# A nanobody against a Bermanella Hpt domain protein

The nanobody covers a mostly helical surface of an Hpt domain protein from Bermanella, where hydrophobic side chains lie among acidic ones. All structures and effects on binding described here come from computation, not experiment.

Target sequence: MSSIDQHQMSELKEIMEDDFQDLIDTYLRDTERKLSDIQQALDAGDSQKVGELAHSLKGASANICALPLSELCATLERQGKSNDLQSSPQILQSIQTEYQSVKTALNQL

Starting nanobody: QVQLVESGGALVQPGGSLRLSCAASGFTNDIYRLRWYRQAPGKEREWVAGMFYLFGDISYEDSVKGRFTISRDDARNTVYLQMNSLKPEDTAVYYCNVRSGGGYWGQGTQVTVSS

Both chains are numbered sequentially, without an antibody numbering scheme. Every change is in the nanobody, and each variant is compared with the working design, the best so far.

1. Arg33 in CDR1 forms salt bridges with target Asp19 and Asp22; what does p.Arg33Leu do? The variant is predicted to bind more tightly and becomes the working design. Leu33 packs against Asp19, while nanobody Tyr32 gains contact with target Leu12. The bridges seem dispensable, perhaps because two other nanobody arginines already pair with Asp19.

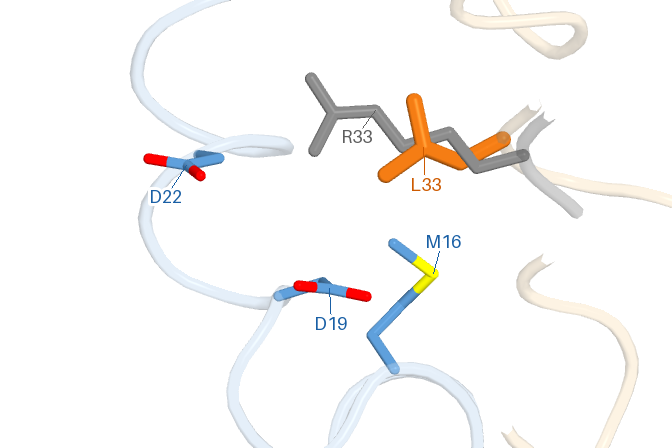
The p.Arg33Leu change near target Met16, Asp19 and Asp22, with the old side chain gray, the new one orange and target residues blue. Throughout, dashed lines are the polar contacts of just the one model drawn; the text counts only contacts that most of the models share.

2. In CDR2, Phe52, Leu54 and Phe55 surround target Leu23, and Leu54 makes a backbone hydrogen bond to target Asn63. How do p.Phe52Met, p.Leu54Tyr and p.Phe55Val fare together? They fall far behind in the prediction. No reliable complex emerges; reshaping three neighbors may spoil the hydrophobic fit.

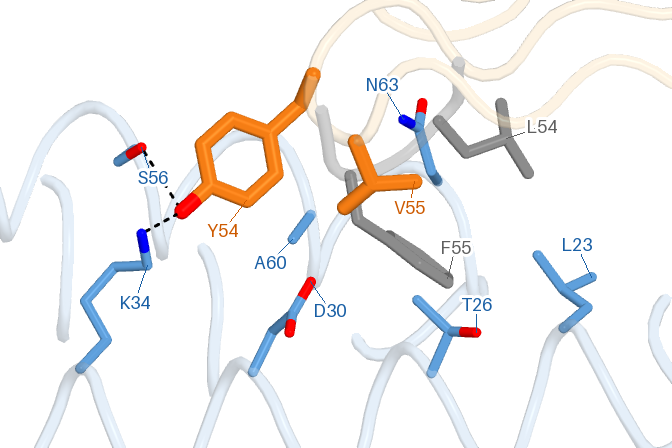
The p.Phe55Val and p.Leu54Tyr changes near target Leu23, Thr26, Ala60 and Asn63.

3. What about p.Phe55Leu, replacing a ring that touches target Leu23, Thr26, Tyr27, Ala60 and Ile64? Predicted binding is tighter, and the change is kept. Leu55 holds only the first three contacts, so a smaller hydrophobic side chain may simply sit more comfortably here.

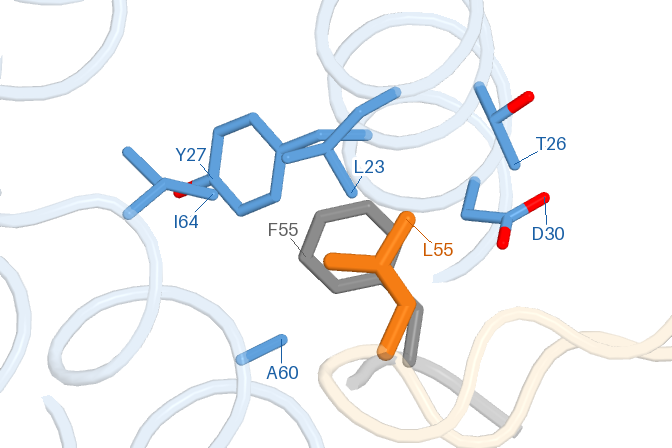
The p.Phe55Leu change near target Leu23, Thr26, Tyr27, Ala60 and Ile64.

4. Asp57 in CDR2 rests against target Thr26 and the like-charged target Asp30. What follows from p.Asp57Ser? The prediction hardly moves, and the working design stands. Ser57 hydrogen-bonds to Asp30, but losing the packing may offset the relief from repulsion.

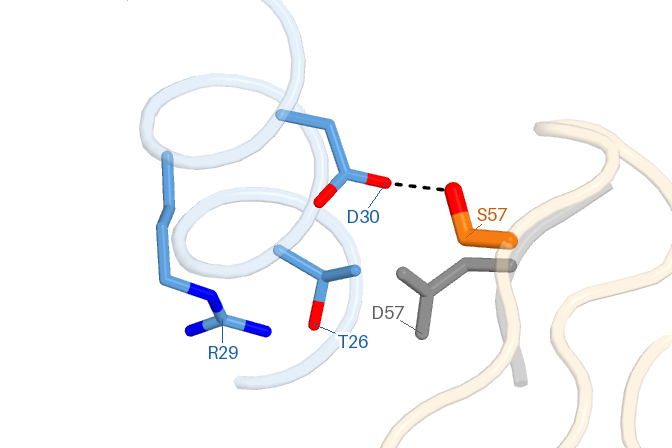
The p.Asp57Ser change near target Thr26, Arg29 and Asp30.

5. Tyr32 touches target Ile15 and Met16; Phe52 touches Asp22, Leu23 and Thr26; Leu54 touches Leu12, Leu23 and Asn63. What happens with p.Tyr32Phe, p.Phe52Tyr and p.Leu54Met? The variant is predicted to bind more weakly and is set aside. Those contacts all persist, and Tyr52 adds a hydrogen bond to target Asp22, leaving the decline unexplained.

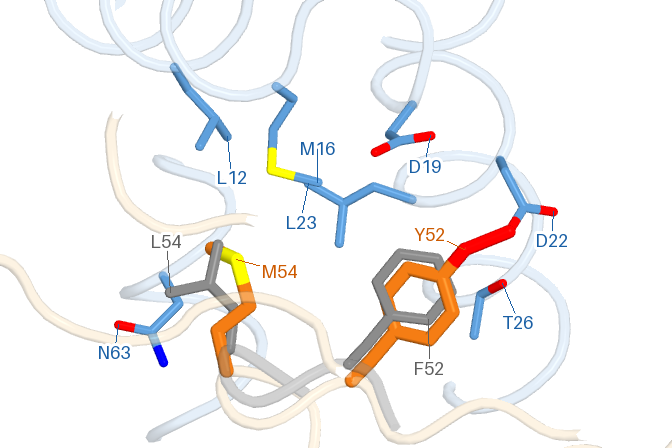
The p.Leu54Met and p.Phe52Tyr changes near target Leu12, Asp22, Leu23 and Asn63.

6. Arg99 in CDR3 packs on target Met16 and Glu17 and forms salt bridges with Glu17 and Asp19. How does p.Arg99Val compare? It is predicted to bind far more weakly. The model finds no dependable placement, probably because valine has neither the reach nor the charge to join both carboxylates.

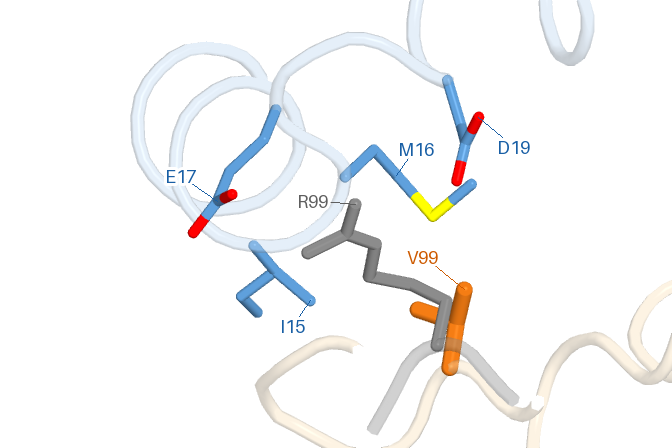
The p.Arg99Val change, laid onto the earlier design's pose, near target Met16, Glu17 and Asp19.

7. Leu33 lies against target Asp19; what comes of reversing the first change with p.Leu33Arg? Predicted binding is about the same, and leucine stays. Arg33 packs on Asp19 and restores that salt bridge, again suggesting that charge here adds little.

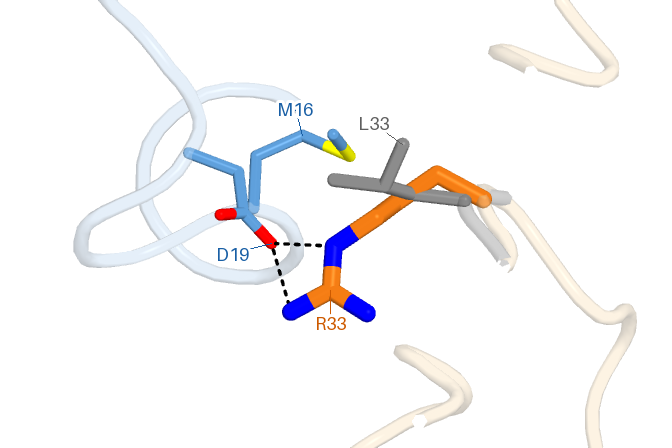
The p.Leu33Arg change near target Met16 and Asp19.

8. Leu55 covers target Leu23, Thr26 and Tyr27, while Arg99 bridges Glu17 and Asp19. Where do p.Leu55Met and p.Arg99Lys leave the design? It comes out far behind in the prediction. Lys99 keeps both bridges, but Met55 trades Leu23 for target Asp30 and Ala60, and Leu54 loses its backbone hydrogen bond. CDR2 may have shifted, though either change could be responsible.

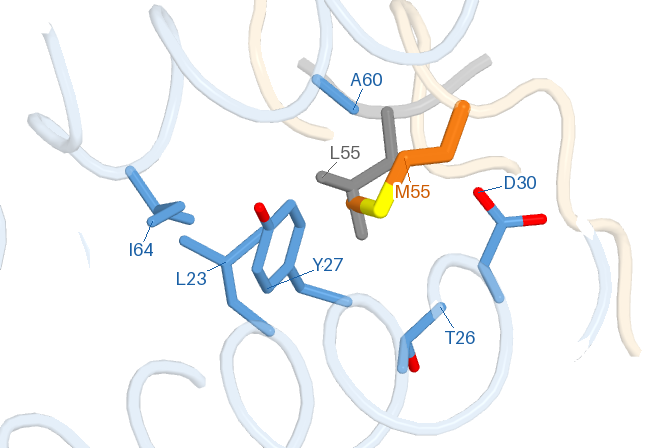
The p.Leu55Met change near target Leu23, Tyr27, Asp30 and Ala60.

9. With Tyr32 on target Ile15 and Met16, and Leu55 on Leu23, Thr26 and Tyr27, what do p.Tyr32Pro and p.Leu55Phe bring? Predicted binding is much weaker, with no trustworthy pose. Earlier designs accommodate Phe55, so suspicion falls on proline, which removes a ring and constrains CDR1, but it is not tested alone.

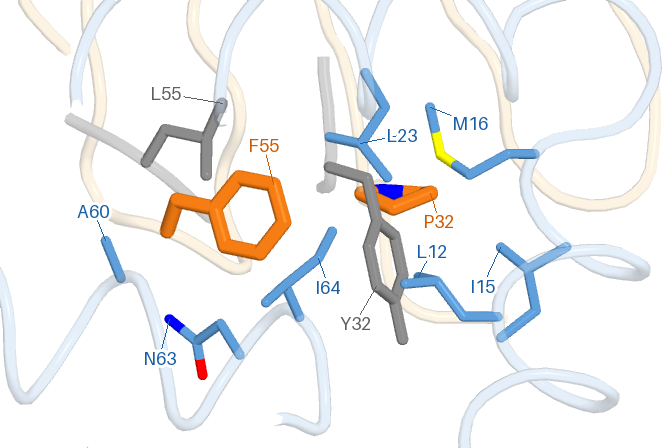
The p.Leu55Phe and p.Tyr32Pro changes near target Ile15, Met16, Leu23 and Ala60.

10. Leu54 touches target Leu12, Leu23 and Asn63, whereas Gly101 in CDR3 has no steady partner. What is the effect of p.Leu54Ile and p.Gly101Arg? The pair comes out ahead in the prediction and is carried forward. Ile54 gives up Leu12 but keeps the rest, including the backbone hydrogen bond. Arg101 forms a salt bridge with target Glu11 and packs on Ile15, a plausible but unisolated source of the gain.

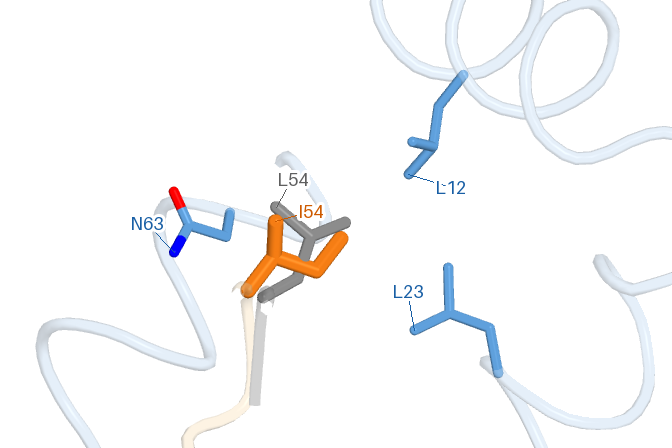
The p.Leu54Ile change near target Leu12, Leu23 and Asn63.

11. Leu33 meets target Asp19, Arg99 bridges Glu17 and Asp19, and Ser100 grazes Ile15. How do p.Leu33Arg, p.Arg99Lys and p.Ser100Trp perform? Weaker binding is predicted, so none is kept. Arg33 bridges target Asp19 and Asp22, Lys99 bridges only Glu17, and Trp100 scarcely reaches Ile15. Nanobody Arg101 loses both its contacts, suggesting a disturbed CDR3.

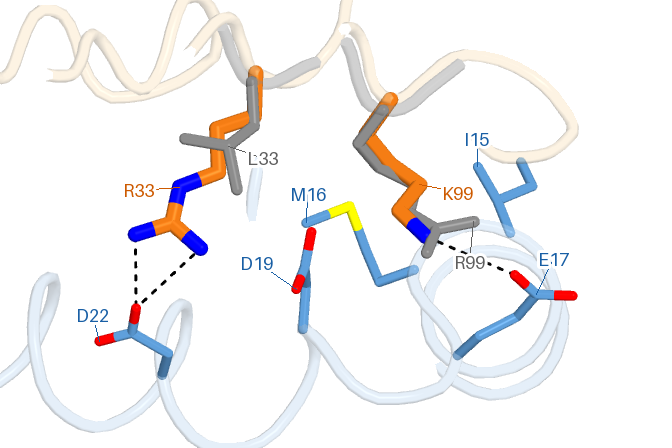
The p.Arg99Lys and p.Leu33Arg changes near target Met16, Glu17, Asp19 and Asp22.

12. Nanobody Asn29 and Asp30 in CDR1 have no lasting target contact. What do p.Asn29Tyr and p.Asp30Pro do? The variant is about level in the prediction and is not adopted. Neither new residue engages the target, which probably explains the indifference.

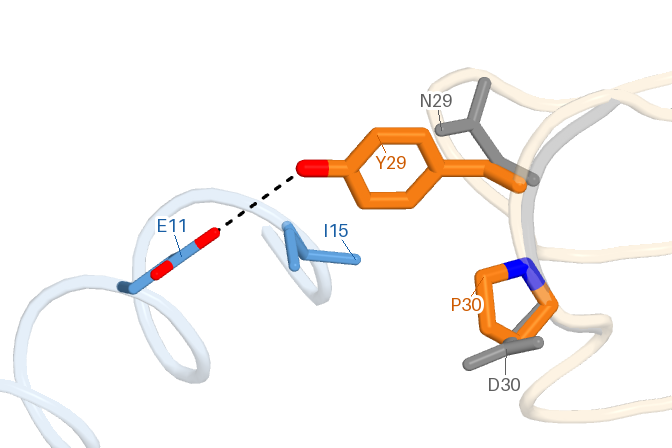
The p.Asn29Tyr and p.Asp30Pro changes, with target Glu11 and Ile15.

13. Tyr53 in CDR2 and Gly103 in CDR3 lack steady contacts, and Asp57 still faces target Thr26 and Asp30. What results from p.Tyr53Leu, p.Asp57Ser and p.Gly103Leu? This variant is predicted to bind more tightly and becomes the working design. Ser57 hydrogen-bonds to Asp30, Leu103 brushes target Asp19, and Leu53 stays clear. Since Ser57 alone made little difference earlier, the other changes or the combination may matter.

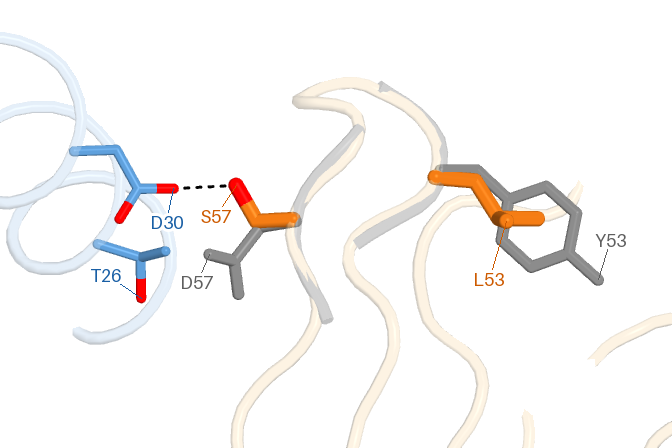
The p.Asp57Ser and p.Tyr53Leu changes, with target Thr26 and Asp30.

14. Ile31 in CDR1 and Gly56 and Ile58 in CDR2 make no consistent target contact. How do p.Ile31Pro, p.Gly56Asn and p.Ile58Thr compare? They come out ahead in the prediction, and all are kept. The new residues also lack steady partners, so contacts do not explain the gain; an effect on loop shape is possible.

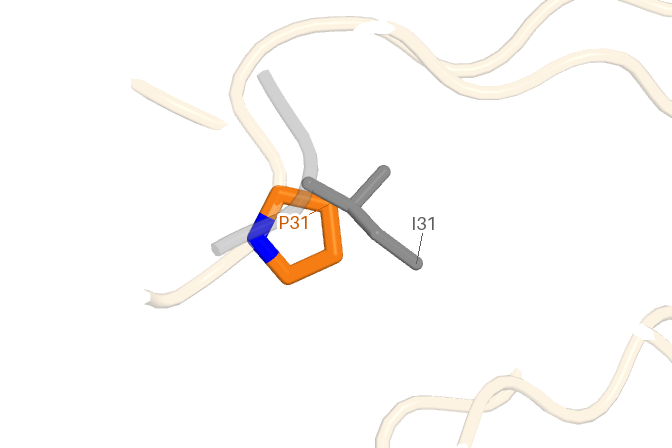
The p.Ile31Pro change, with no target residue close enough to be drawn.

15. Arg35 in CDR1 forms a salt bridge with target Asp19. What happens with p.Arg35Ser? Predicted binding is far weaker, and no convincing complex forms. Serine is short and uncharged, so its failure to replace the bridge is the likely cause.

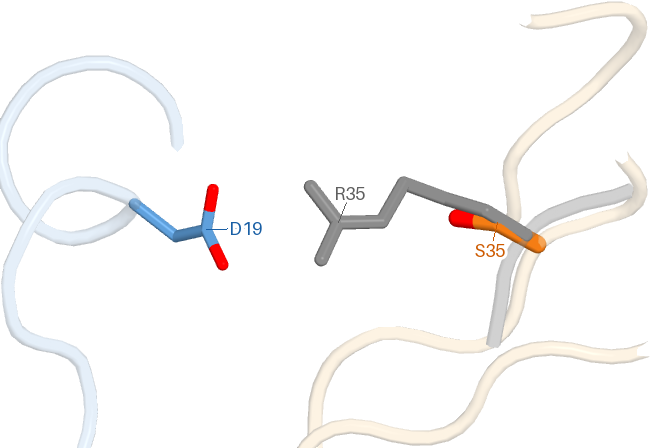
The p.Arg35Ser change, laid onto the earlier design's pose, with target Asp19.

16. Leu33 touches target Asp19, Ile54 touches Leu23 and Asn63, and Ser57 hydrogen-bonds to Asp30. What do p.Leu33Arg, p.Ile54Tyr and p.Ser57Arg yield? The trio lands far behind in the prediction. Arg33 and Arg57 bridge target Asp19 and Asp30 respectively, while Tyr54 keeps Asn63 but trades Leu23 for Leu12. The ring may fit poorly, although Arg57 could also contribute.

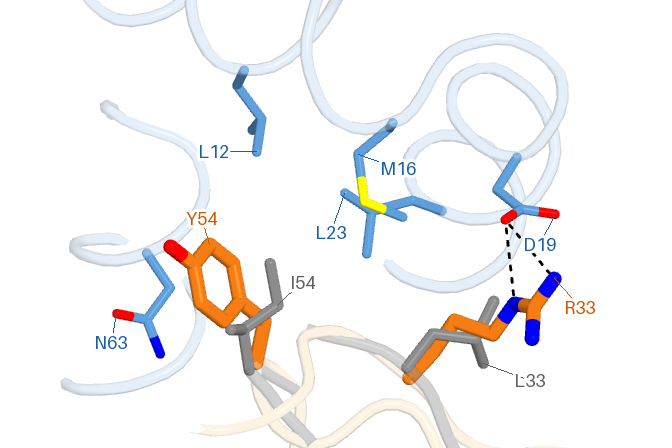
The p.Ile54Tyr and p.Leu33Arg changes near target Leu12, Asp19, Leu23 and Asn63.

17. Leu33 packs on target Asp19, and Arg35 pairs with its charge. What is the result of p.Leu33Lys and p.Arg35Tyr? The variant is predicted to bind much more weakly. Lys33 takes up a bridge to Asp19, but Tyr35 has no steady contact, and nanobody Arg99 loses its packing on target Met16 and Glu17. Charge at position 33 apparently cannot substitute for Arg35.

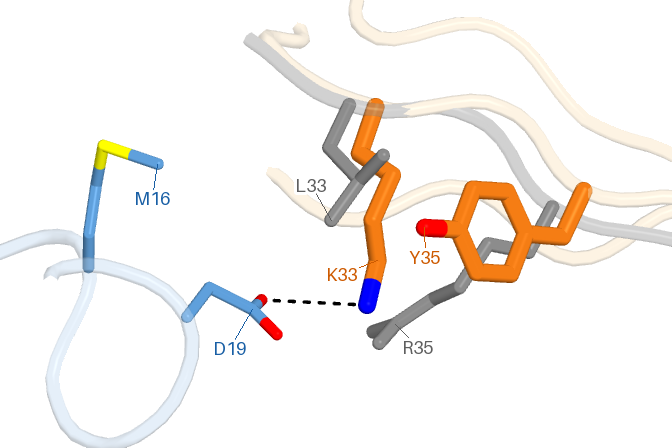
The p.Leu33Lys and p.Arg35Tyr changes near target Met16 and Asp19.

The best design overall is variant 14, which has a confidently modelled interface and is predicted to bind far more tightly than the start.

Final nanobody: QVQLVESGGALVQPGGSLRLSCAASGFTNDPYLLRWYRQAPGKEREWVAGMFLILNSTSYEDSVKGRFTISRDDARNTVYLQMNSLKPEDTAVYYCNVRSRGLYWGQGTQVTVSS

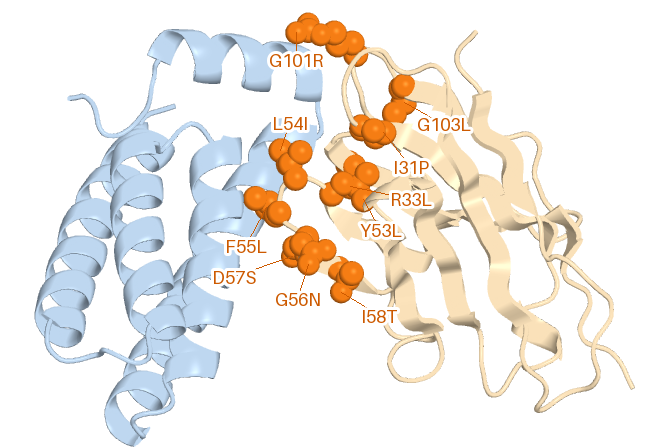
The whole final complex, with the target pale blue, the nanobody pale orange and side chains that differ from the start as orange spheres.

What does this target want from a binder? The predictions favor arginines at nanobody positions 35 and 99, pairing with target Asp19 and, for Arg99, Glu17 too. They also favor hydrophobic cover: nanobody Tyr32 over target Leu12, Ile15 and Met16, and nanobody Phe52, Ile54 and Leu55 around target Leu23, with position 54 keeping its backbone hydrogen bond to Asn63. Leucine suffices at position 33. Arg101 facing target Glu11 and Ser57 facing target Asp30 belong to the best design, though each improves the prediction only alongside other changes.

The predictions argue most clearly against removing Arg35 or Arg99. Tyrosine at 54, proline at 32 and lysine at 99 appear only in combinations that fall behind, so they warrant caution. Even on this acidic surface, extra salt bridges do not reliably improve predicted binding.